The site on this rhodanese domain-containing protein from Bacillales poses a problem of mixed chemistry. Exposed nonpolar side chains lie among lysines, arginines and acidic residues, so a binder has to cover a greasy surface while accommodating the charges around it. All structures and binding effects described here come from computation, not from measurement.

Target sequence: MHADHKLDAKGLACPMPIVRTKKSMANLQEGEVLEITTTDKGSLADMKAWCRSTGNEYLSGSEEGNVQVHYIKRVEKKQYVPKTELKSISNEELEAIIAEKPAVILDVREPEEYAGGHIPGAHSVPLAQVENYIAALPEEETVYVLCKSGKRSQAACDNIRSNGRENLIRVTPGMSEWNGPIATSLAATAGVR

Starting minibinder, 63 residues in three helices: QSEEEMARLMRLYERARRSFVEYLAVDDDPISDAEIRRIEREFKEMFGDRYEEVKERYYAAQQ

Here is the predicted structure of the unmutated complex.
Amino acid sequence: MHADHKLDAKGLACPMPIVRTKKSMANLQEGEVLEITTTDKGSLADMKAWCRSTGNEYLSGSEEGNVQVHYIKRVEKKQYVPKTELKSISNEELEAIIAEKPAVILDVREPEEYAGGHIPGAHSVPLAQVENYIAALPEEETVYVLCKSGKRSQAACDNIRSNGRENLIRVTPGMSEWNGPIATSLAATAGVR
Amino acid sequence: QSEEEMARLMRLYERARRSFVEYLAVDDDPISDAEIRRIEREFKEMFGDRYEEVKERYYAAQQ
């Protein structure tokens, strides 16, 4: 397979093959092909998922022994899939809102973290499932997404696709600095962890 | 005890991996060498001293 650029990502584990691929793709023009070599077994799934999400074309992948070779074509999407930054409010603003009326709150932390303490009435919806969950709701429904306070988790939460939905609002800094009411789930974290 | 904690860490590894792929897909901006180093450090810090063990166990379980 012809490639215009090559990236050697052997020896790198998640998330580094994707990080390096993203950096390399920034240097490609539309239609150019990047060859990526990896040794991380998860890379086959990750590269395909990344291409689906970015619109870049996954041309082929092969595996020989513990080495995978990926070919990805740069596609400059003119199709408007809005990468709209979510509007955001503070923890304090959310607390004031829920004191006045019920709100749809999605807690994107791990289920174990949710069980150990969460905003009363919040739904446990892992980050990867947030877009699917929201798609099942009426489009006019206002949805608050509670971000985790870790820097990487905050960055991931900040990049949830709104797809032009203005009533999808993220809450920052998130649960680690939440000073309002707390509920717990007995099923997962009866003891502290 | 230790096996229960490892199972939790492996589930965290799977979820963090997926979240991170989506994060990198959403943002068009070029990624700097400094950001690359920070991302790698922060990902590893989620698992502390057990990062290499969690990684190894996670991928062994994928077979």

Each variant is compared with the baseline, the best design up to that point.

The first variant, Ala25→Gln, replaces a helix 1 residue that rests against target Ser53. Should it be adopted, the target is predicted to be held more weakly. No reliable binding geometry emerges, so a lack of room for the longer side chain is only a possible explanation.

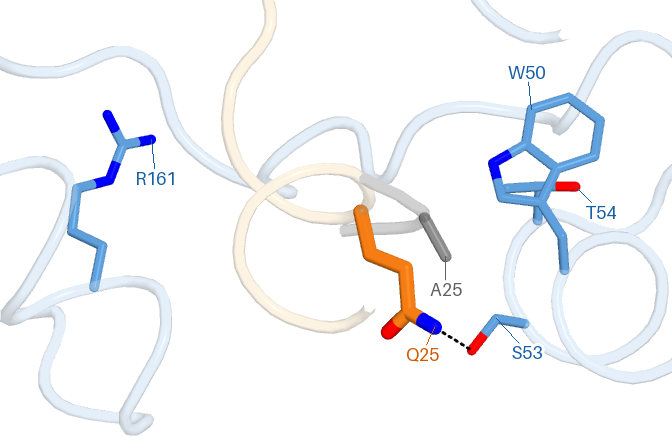
Ala25→Gln, with the old side chain in gray, the new one in orange, and target Trp50, Ser53, Thr54 and Arg161 in blue. Only one of the repeated predictions is pictured each time, with dashes for its possible hydrogen bonds; the description keeps to bonds found in a majority of the models.

Tyr59→Gln removes a helix 3 ring that contacts and hydrogen-bonds to target Asp40. It yields a far tighter predicted binder and becomes the baseline. Gln59 only grazes target Ala13, but elsewhere binder Leu24 gains a backbone hydrogen bond with target Trp50, and binder Asp27 and Asp28 pair with target Lys151 and Arg74. Removing the bulky ring may let the whole binder seat better.

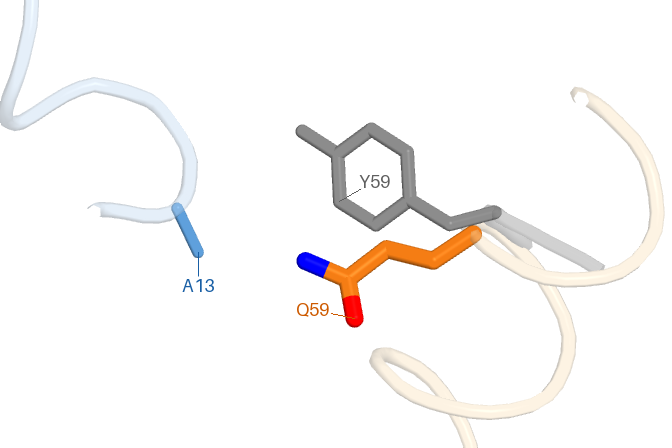
Tyr59→Gln near target Ala13, with the old binder overlaid on the new pose.

Leu24→Ile alters a helix 1 residue that lies against target Ile18, Val19 and Lys22 and makes backbone hydrogen bonds with Lys22 and Trp50. The computed effect on binding is unfavorable. Isoleucine keeps the packing partners but loses the Trp50 bond, and binder Ala25 leaves target Ser53. Branching next to the backbone probably fits less well here.

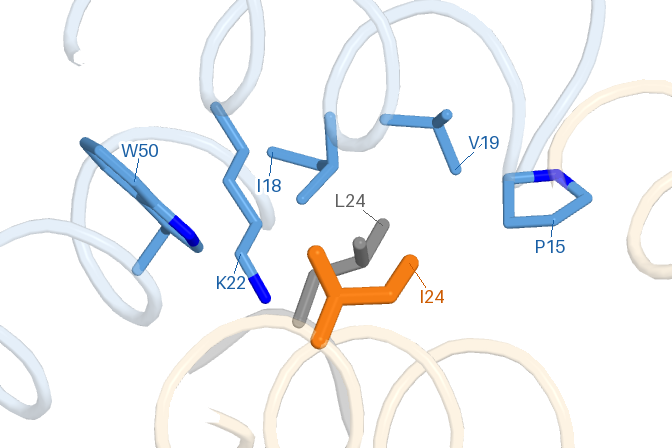
Leu24→Ile among target Pro15, Ile18, Val19, Lys22 and Trp50.

Gln1→Pro changes the binder's N-terminal residue, which has no lasting contact with the target. Binding is predicted to stay about the same, and the baseline stands. Proline also finds no partner, consistent with a position outside the interface.

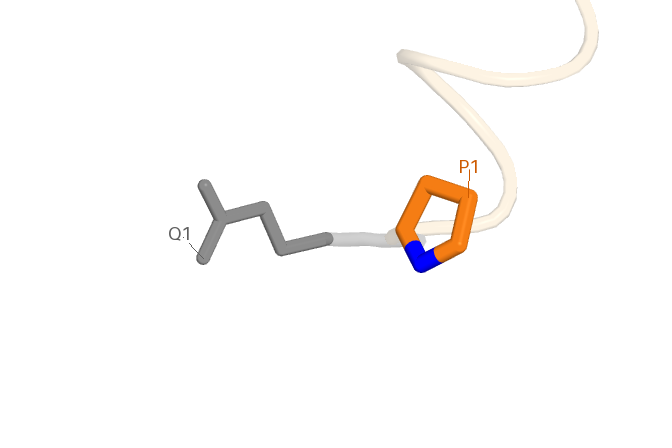
Gln1→Pro, with the old binder overlaid on the new pose and no target residue near enough to draw.

Glu22→Leu is paired with Tyr58→Trp. Glu22, in helix 1, hydrogen-bonds to target Ser53 and touches Ala128, while Tyr58, in helix 3, has no steady partner. The pair appears beneficial to modelled binding, and both replacements enter the baseline. Leu22 keeps the Ala128 contact and Trp58 reaches target Gly42. The binder shifts, bringing its Leu12 against target Glu110 and Glu112 and its Arg15 into a salt bridge with Glu110, although its Leu24 loses the Trp50 bond. A broad indole may suit the exposed backbone of a glycine, but neither replacement can be credited alone.

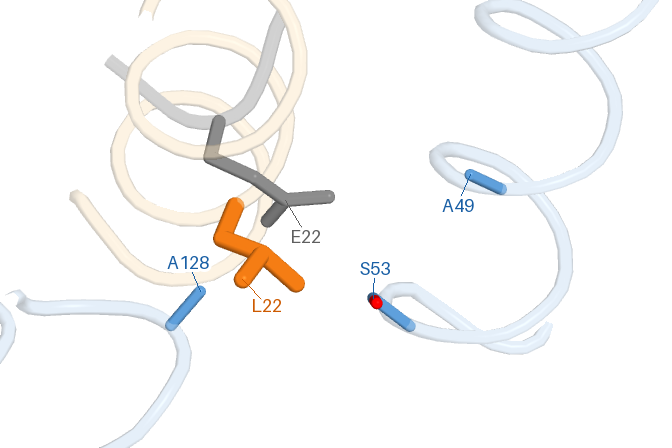
Glu22→Leu beside target Ala49, Ser53 and Ala128.

Phe43→Leu and Met46→Leu both fall in helix 2, where Phe43 covers target Cys14 and Pro15 and Met46 meets target Glu113. Their predicted effect is strongly unfavorable, and the binder can no longer be placed with confidence. Aromatic rings stack well on proline, so losing the phenylalanine is a plausible cause, though the two effects are not separated.

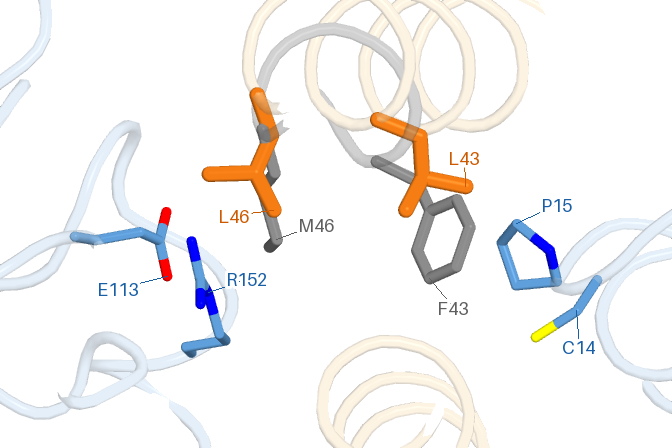
Phe43→Leu and Met46→Leu overlaid on the earlier pose, with target Cys14, Pro15, Glu113 and Arg152.

Glu4→His and Leu24→Arg change, respectively, a helix 1 residue with no steady contact and the leucine on target Ile18 and Val19. Should both be adopted, the target is expected to be held far more weakly. His4 stays free, Arg24 only brushes target Lys22, and the binder shifts, losing its Leu12 contacts and the bridge from Arg15 to target Glu110. A charge facing nonpolar surface is the likelier cause, although this variant does not isolate it.

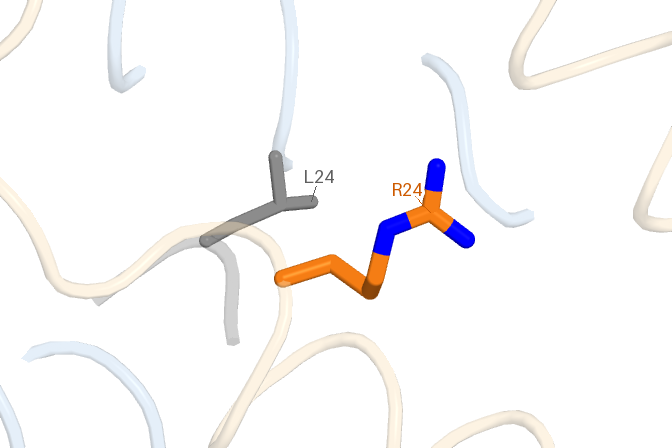
Leu24→Arg, with the old binder overlaid on the new pose and no target residue near enough to draw.

Ala16→Lys lengthens a helix 1 side chain that just reaches target Glu110. It yields a much looser predicted binder. Despite the nearby acids, lysine forms no salt bridge and merely skims target Glu112. The pose moves, and binder Tyr23 leaves target Lys151. The position may have too little space for a long side chain, even one of complementary charge.

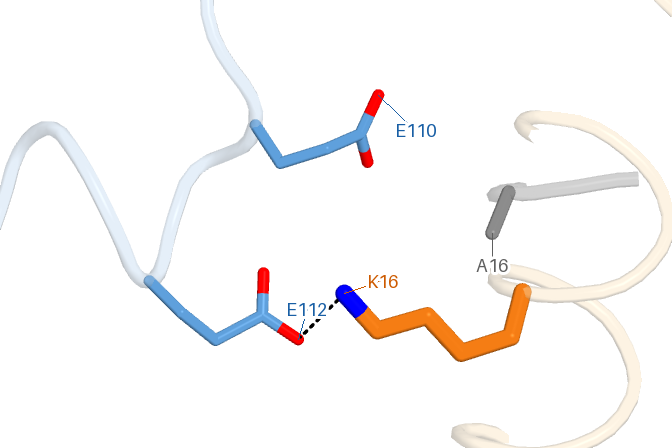
Ala16→Lys beside target Glu110 and Glu112.

Leu24→Gln and Trp58→Tyr alter the binder's contacts with target Ile18 and Val19 and with target Gly42, respectively. The computed effect is highly unfavorable. Gln24 hydrogen-bonds to target Lys22 and retains Val19 but loses Ile18, while Tyr58 scarcely reaches Gly42. The added hydrogen bond apparently cannot repay the reduced packing, though each position's share is unknown.

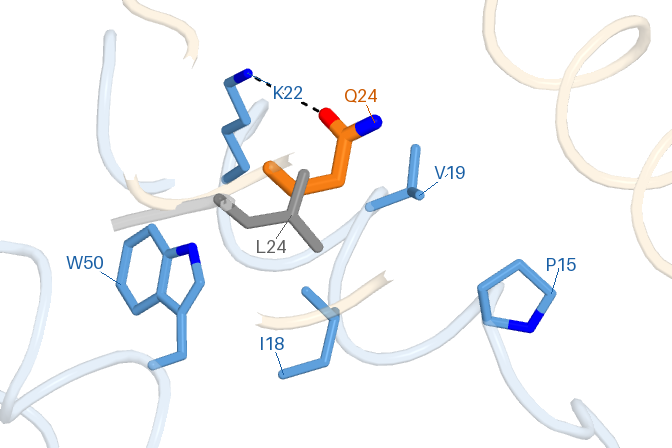
Leu24→Gln among target Pro15, Ile18, Val19, Lys22 and Trp50.

Arg50→Tyr replaces a helix 3 residue with no persistent target contact. It is predicted to leave binding essentially unchanged and is not kept. Tyrosine makes no steady contact either, which probably explains the indifference.

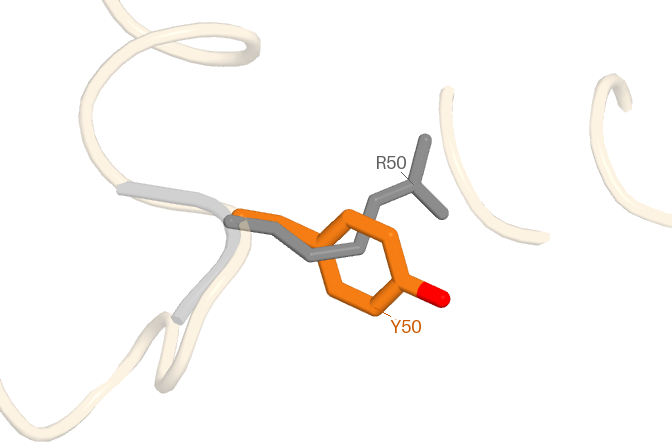
Arg50→Tyr, with no target residue near enough to draw.

Leu12→Val accompanies Glu42→His. Leu12, in helix 1, lies against target Glu110 and Glu112, and Glu42, in helix 2, forms a salt bridge with target Arg152. The pair appears severely detrimental to modelled binding. In a shifted pose, Val12 has no steady partner and His42 only grazes target Pro111. Shorter reach, the lost charge pair or both could be responsible.

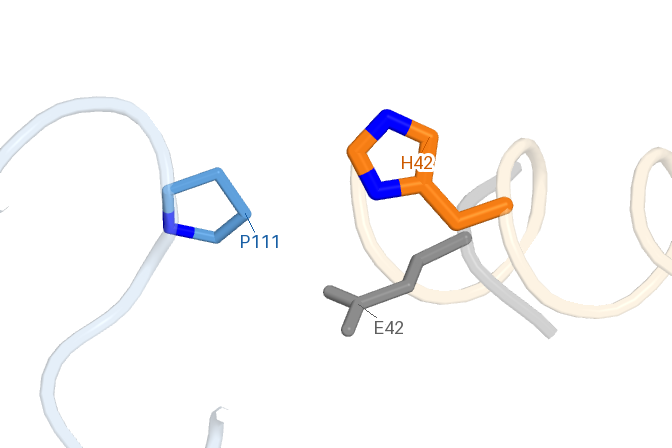
Glu42→His near target Pro111, with the old binder overlaid on the new pose.

Ile36→Glu places an acid in helix 2, where isoleucine contacts target Met16 and Val19. Its predicted effect is favorable, and it joins the baseline. Glu36 preserves both contacts and adds salt bridges with target Arg20 and Lys23. Glutamate likely suits this edge of the nonpolar patch because its methylene groups still pack while its carboxylate reaches the basic rim.

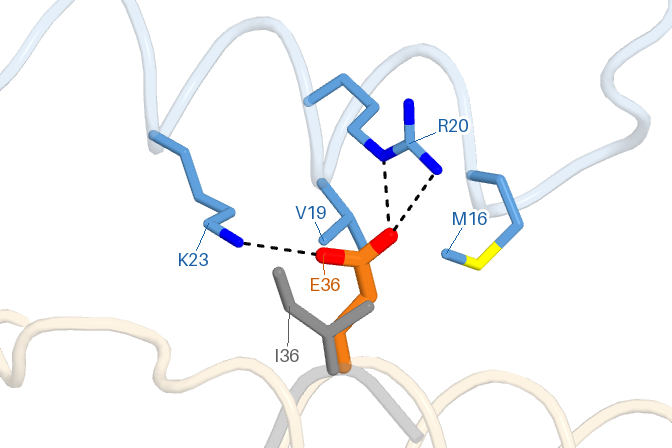
Ile36→Glu with target Met16, Val19, Arg20 and Lys23.

Arg17→His is combined with Gln62→Glu. Arg17, in helix 1, touches target Cys14 and bridges Asp40 and Asp46, while Gln62, in the binder's tail, rests on target Lys41. Should both be adopted, the predicted hold on the target is far weaker. His17 keeps Cys14 and hydrogen-bonds to Asp46, but both salt bridges disappear, and Glu62 hardly meets Lys41. Losing the positive charge between two aspartates is a reasonable explanation, though Glu62 may contribute.

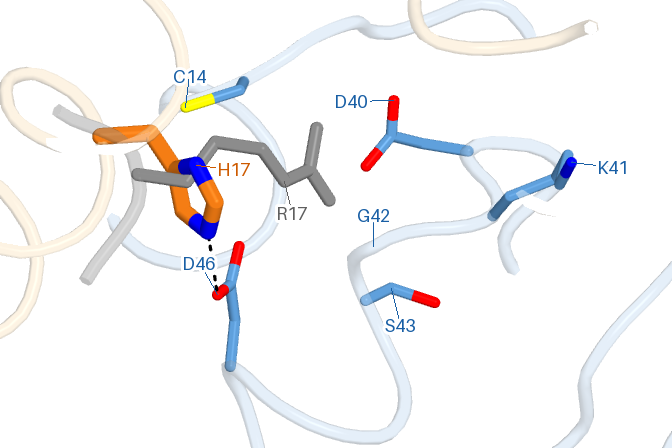
Arg17→His with target residues including Cys14, Asp40 and Asp46.

Glu45→Asp shortens a helix 2 acid that pairs with target Lys148. It yields a binder predicted to be about equivalent to the baseline, which is retained. The salt bridge is lost, as is the contact of binder Met46 with target Glu110, suggesting that neither contributes much.

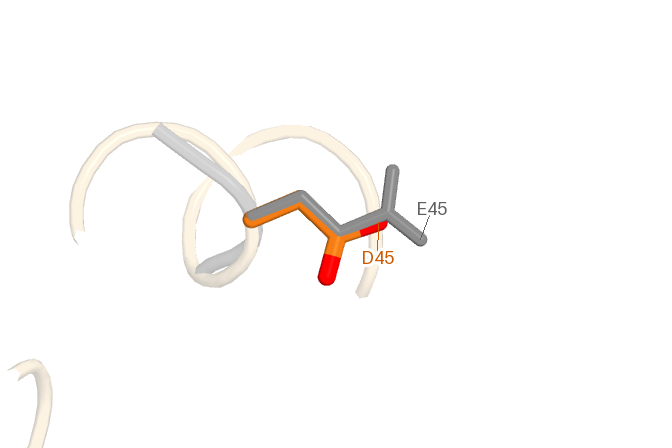
Glu45→Asp, with the old binder overlaid on the new pose and no target residue near enough to draw.

Leu22→Ala trims a helix 1 side chain that now lies on target Leu127. The computed effect is roughly neutral, and Leu22 stays. Alanine touches target Ala128 instead, so bulk seems unnecessary here. Binder Leu12 leaves target Glu110, and binder Arg15 loses its bridges to Glu110 and Glu112, which argues against blaming earlier setbacks on these contacts alone.

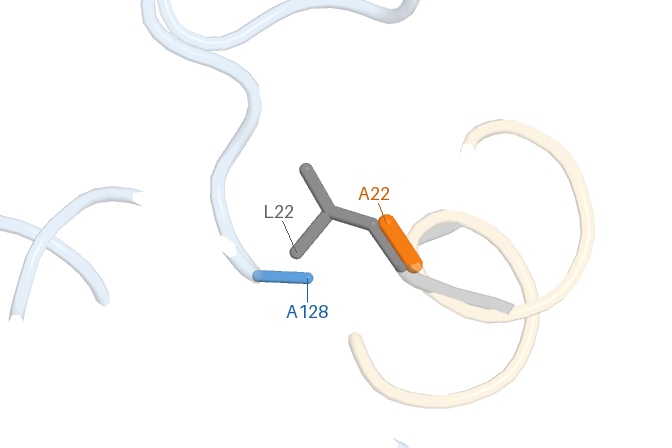
Leu22→Ala near target Ala128, with the old binder overlaid on the new pose.

Leu12→Gly and Asp33→Leu remove, respectively, the side chain against target Glu110 and Glu112 and a helix 2 charge paired with target Lys23. The combination is predicted to weaken binding. Gly12 makes only glancing contact with Glu110, Leu33 has no steady partner, and binder Glu35 loses its bridge to target Lys151. Lost contacts and glycine's low helix propensity may both matter, but the replacements cannot be judged separately.

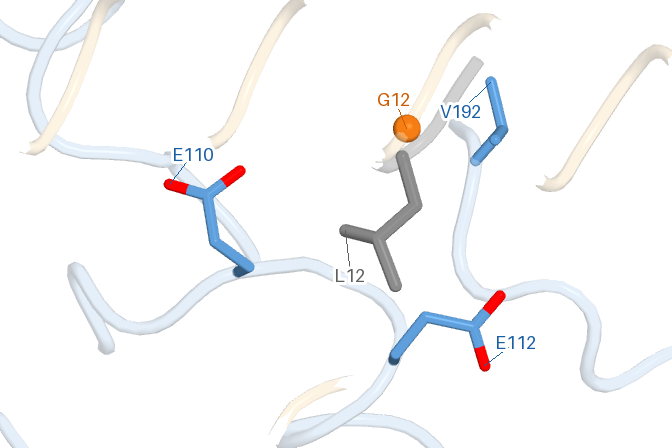
Leu12→Gly with target Glu110, Glu112 and Val192.

Leu24→Arg, now on its own, replaces the leucine that covers target Ile18 and Val19 and makes backbone hydrogen bonds with Lys22 and Trp50. It appears strongly detrimental to modelled binding. The binder shifts, and Arg24 gives up these partners for a salt bridge with target Glu110. This replacement therefore suffices for a large predicted loss, probably because the nonpolar patch cannot accommodate its charge.

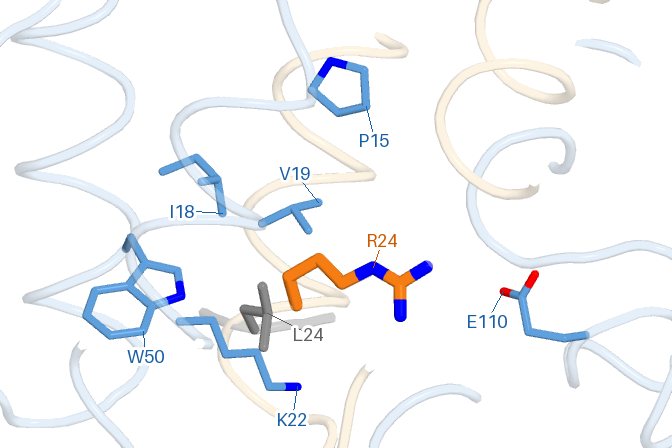
Leu24→Arg with target Pro15, Ile18, Val19, Lys22, Trp50 and Glu110.

The best design overall is the baseline established by Ile36→Glu, which also carries Tyr59→Gln, Glu22→Leu and Tyr58→Trp. It is predicted to bind far better than the starting design, and its interface is modelled with confidence.

Final sequence: QSEEEMARLMRLYERARRSFVLYLAVDDDPISDAEERRIEREFKEMFGDRYEEVKERWQAAQQ

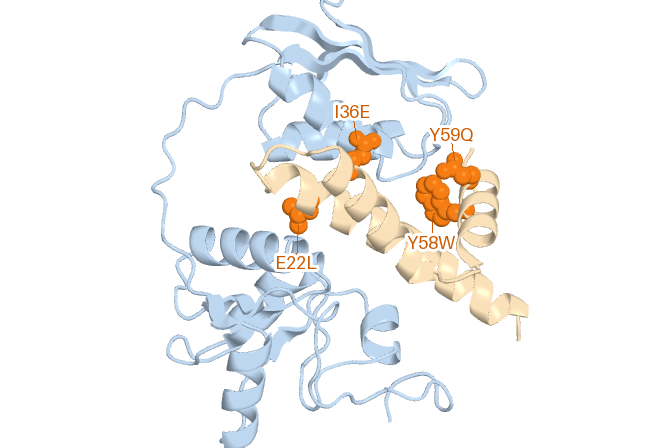
The final complex, with the target in pale blue, the binder in pale orange and the side chains that differ from the start as orange spheres.

The predictions favor a binder with a closely fitted nonpolar center and a border of matched charges. The best-supported preference is leucine at binder position 24, against target Ile18 and Val19, where even isoleucine fares worse. Binder Phe20 and Phe43 cover target Pro15, and binder Val21 meets target Ala49 and Trp50, although none of the three is tested alone. At the border, the predictions favor glutamate at binder position 36, facing target Arg20 and Lys23. Paired replacements give more tentative support to binder Arg17 between target Asp40 and Asp46, binder Glu42 at target Arg152, binder Leu12 along target Glu110 and Glu112, and binder Trp58 over target Gly42.

Restraint in size is also favored, with alanine at binder positions 16 and 25 and glutamine in preference to tyrosine at 59. Positions 1 and 50 tolerate the replacements tried, as do 22 and 45 when shortened. The changes to avoid are polar or charged side chains at position 24, long side chains in place of the two interface alanines, and, more generally, exchanging central packing for an extra hydrogen bond or salt bridge.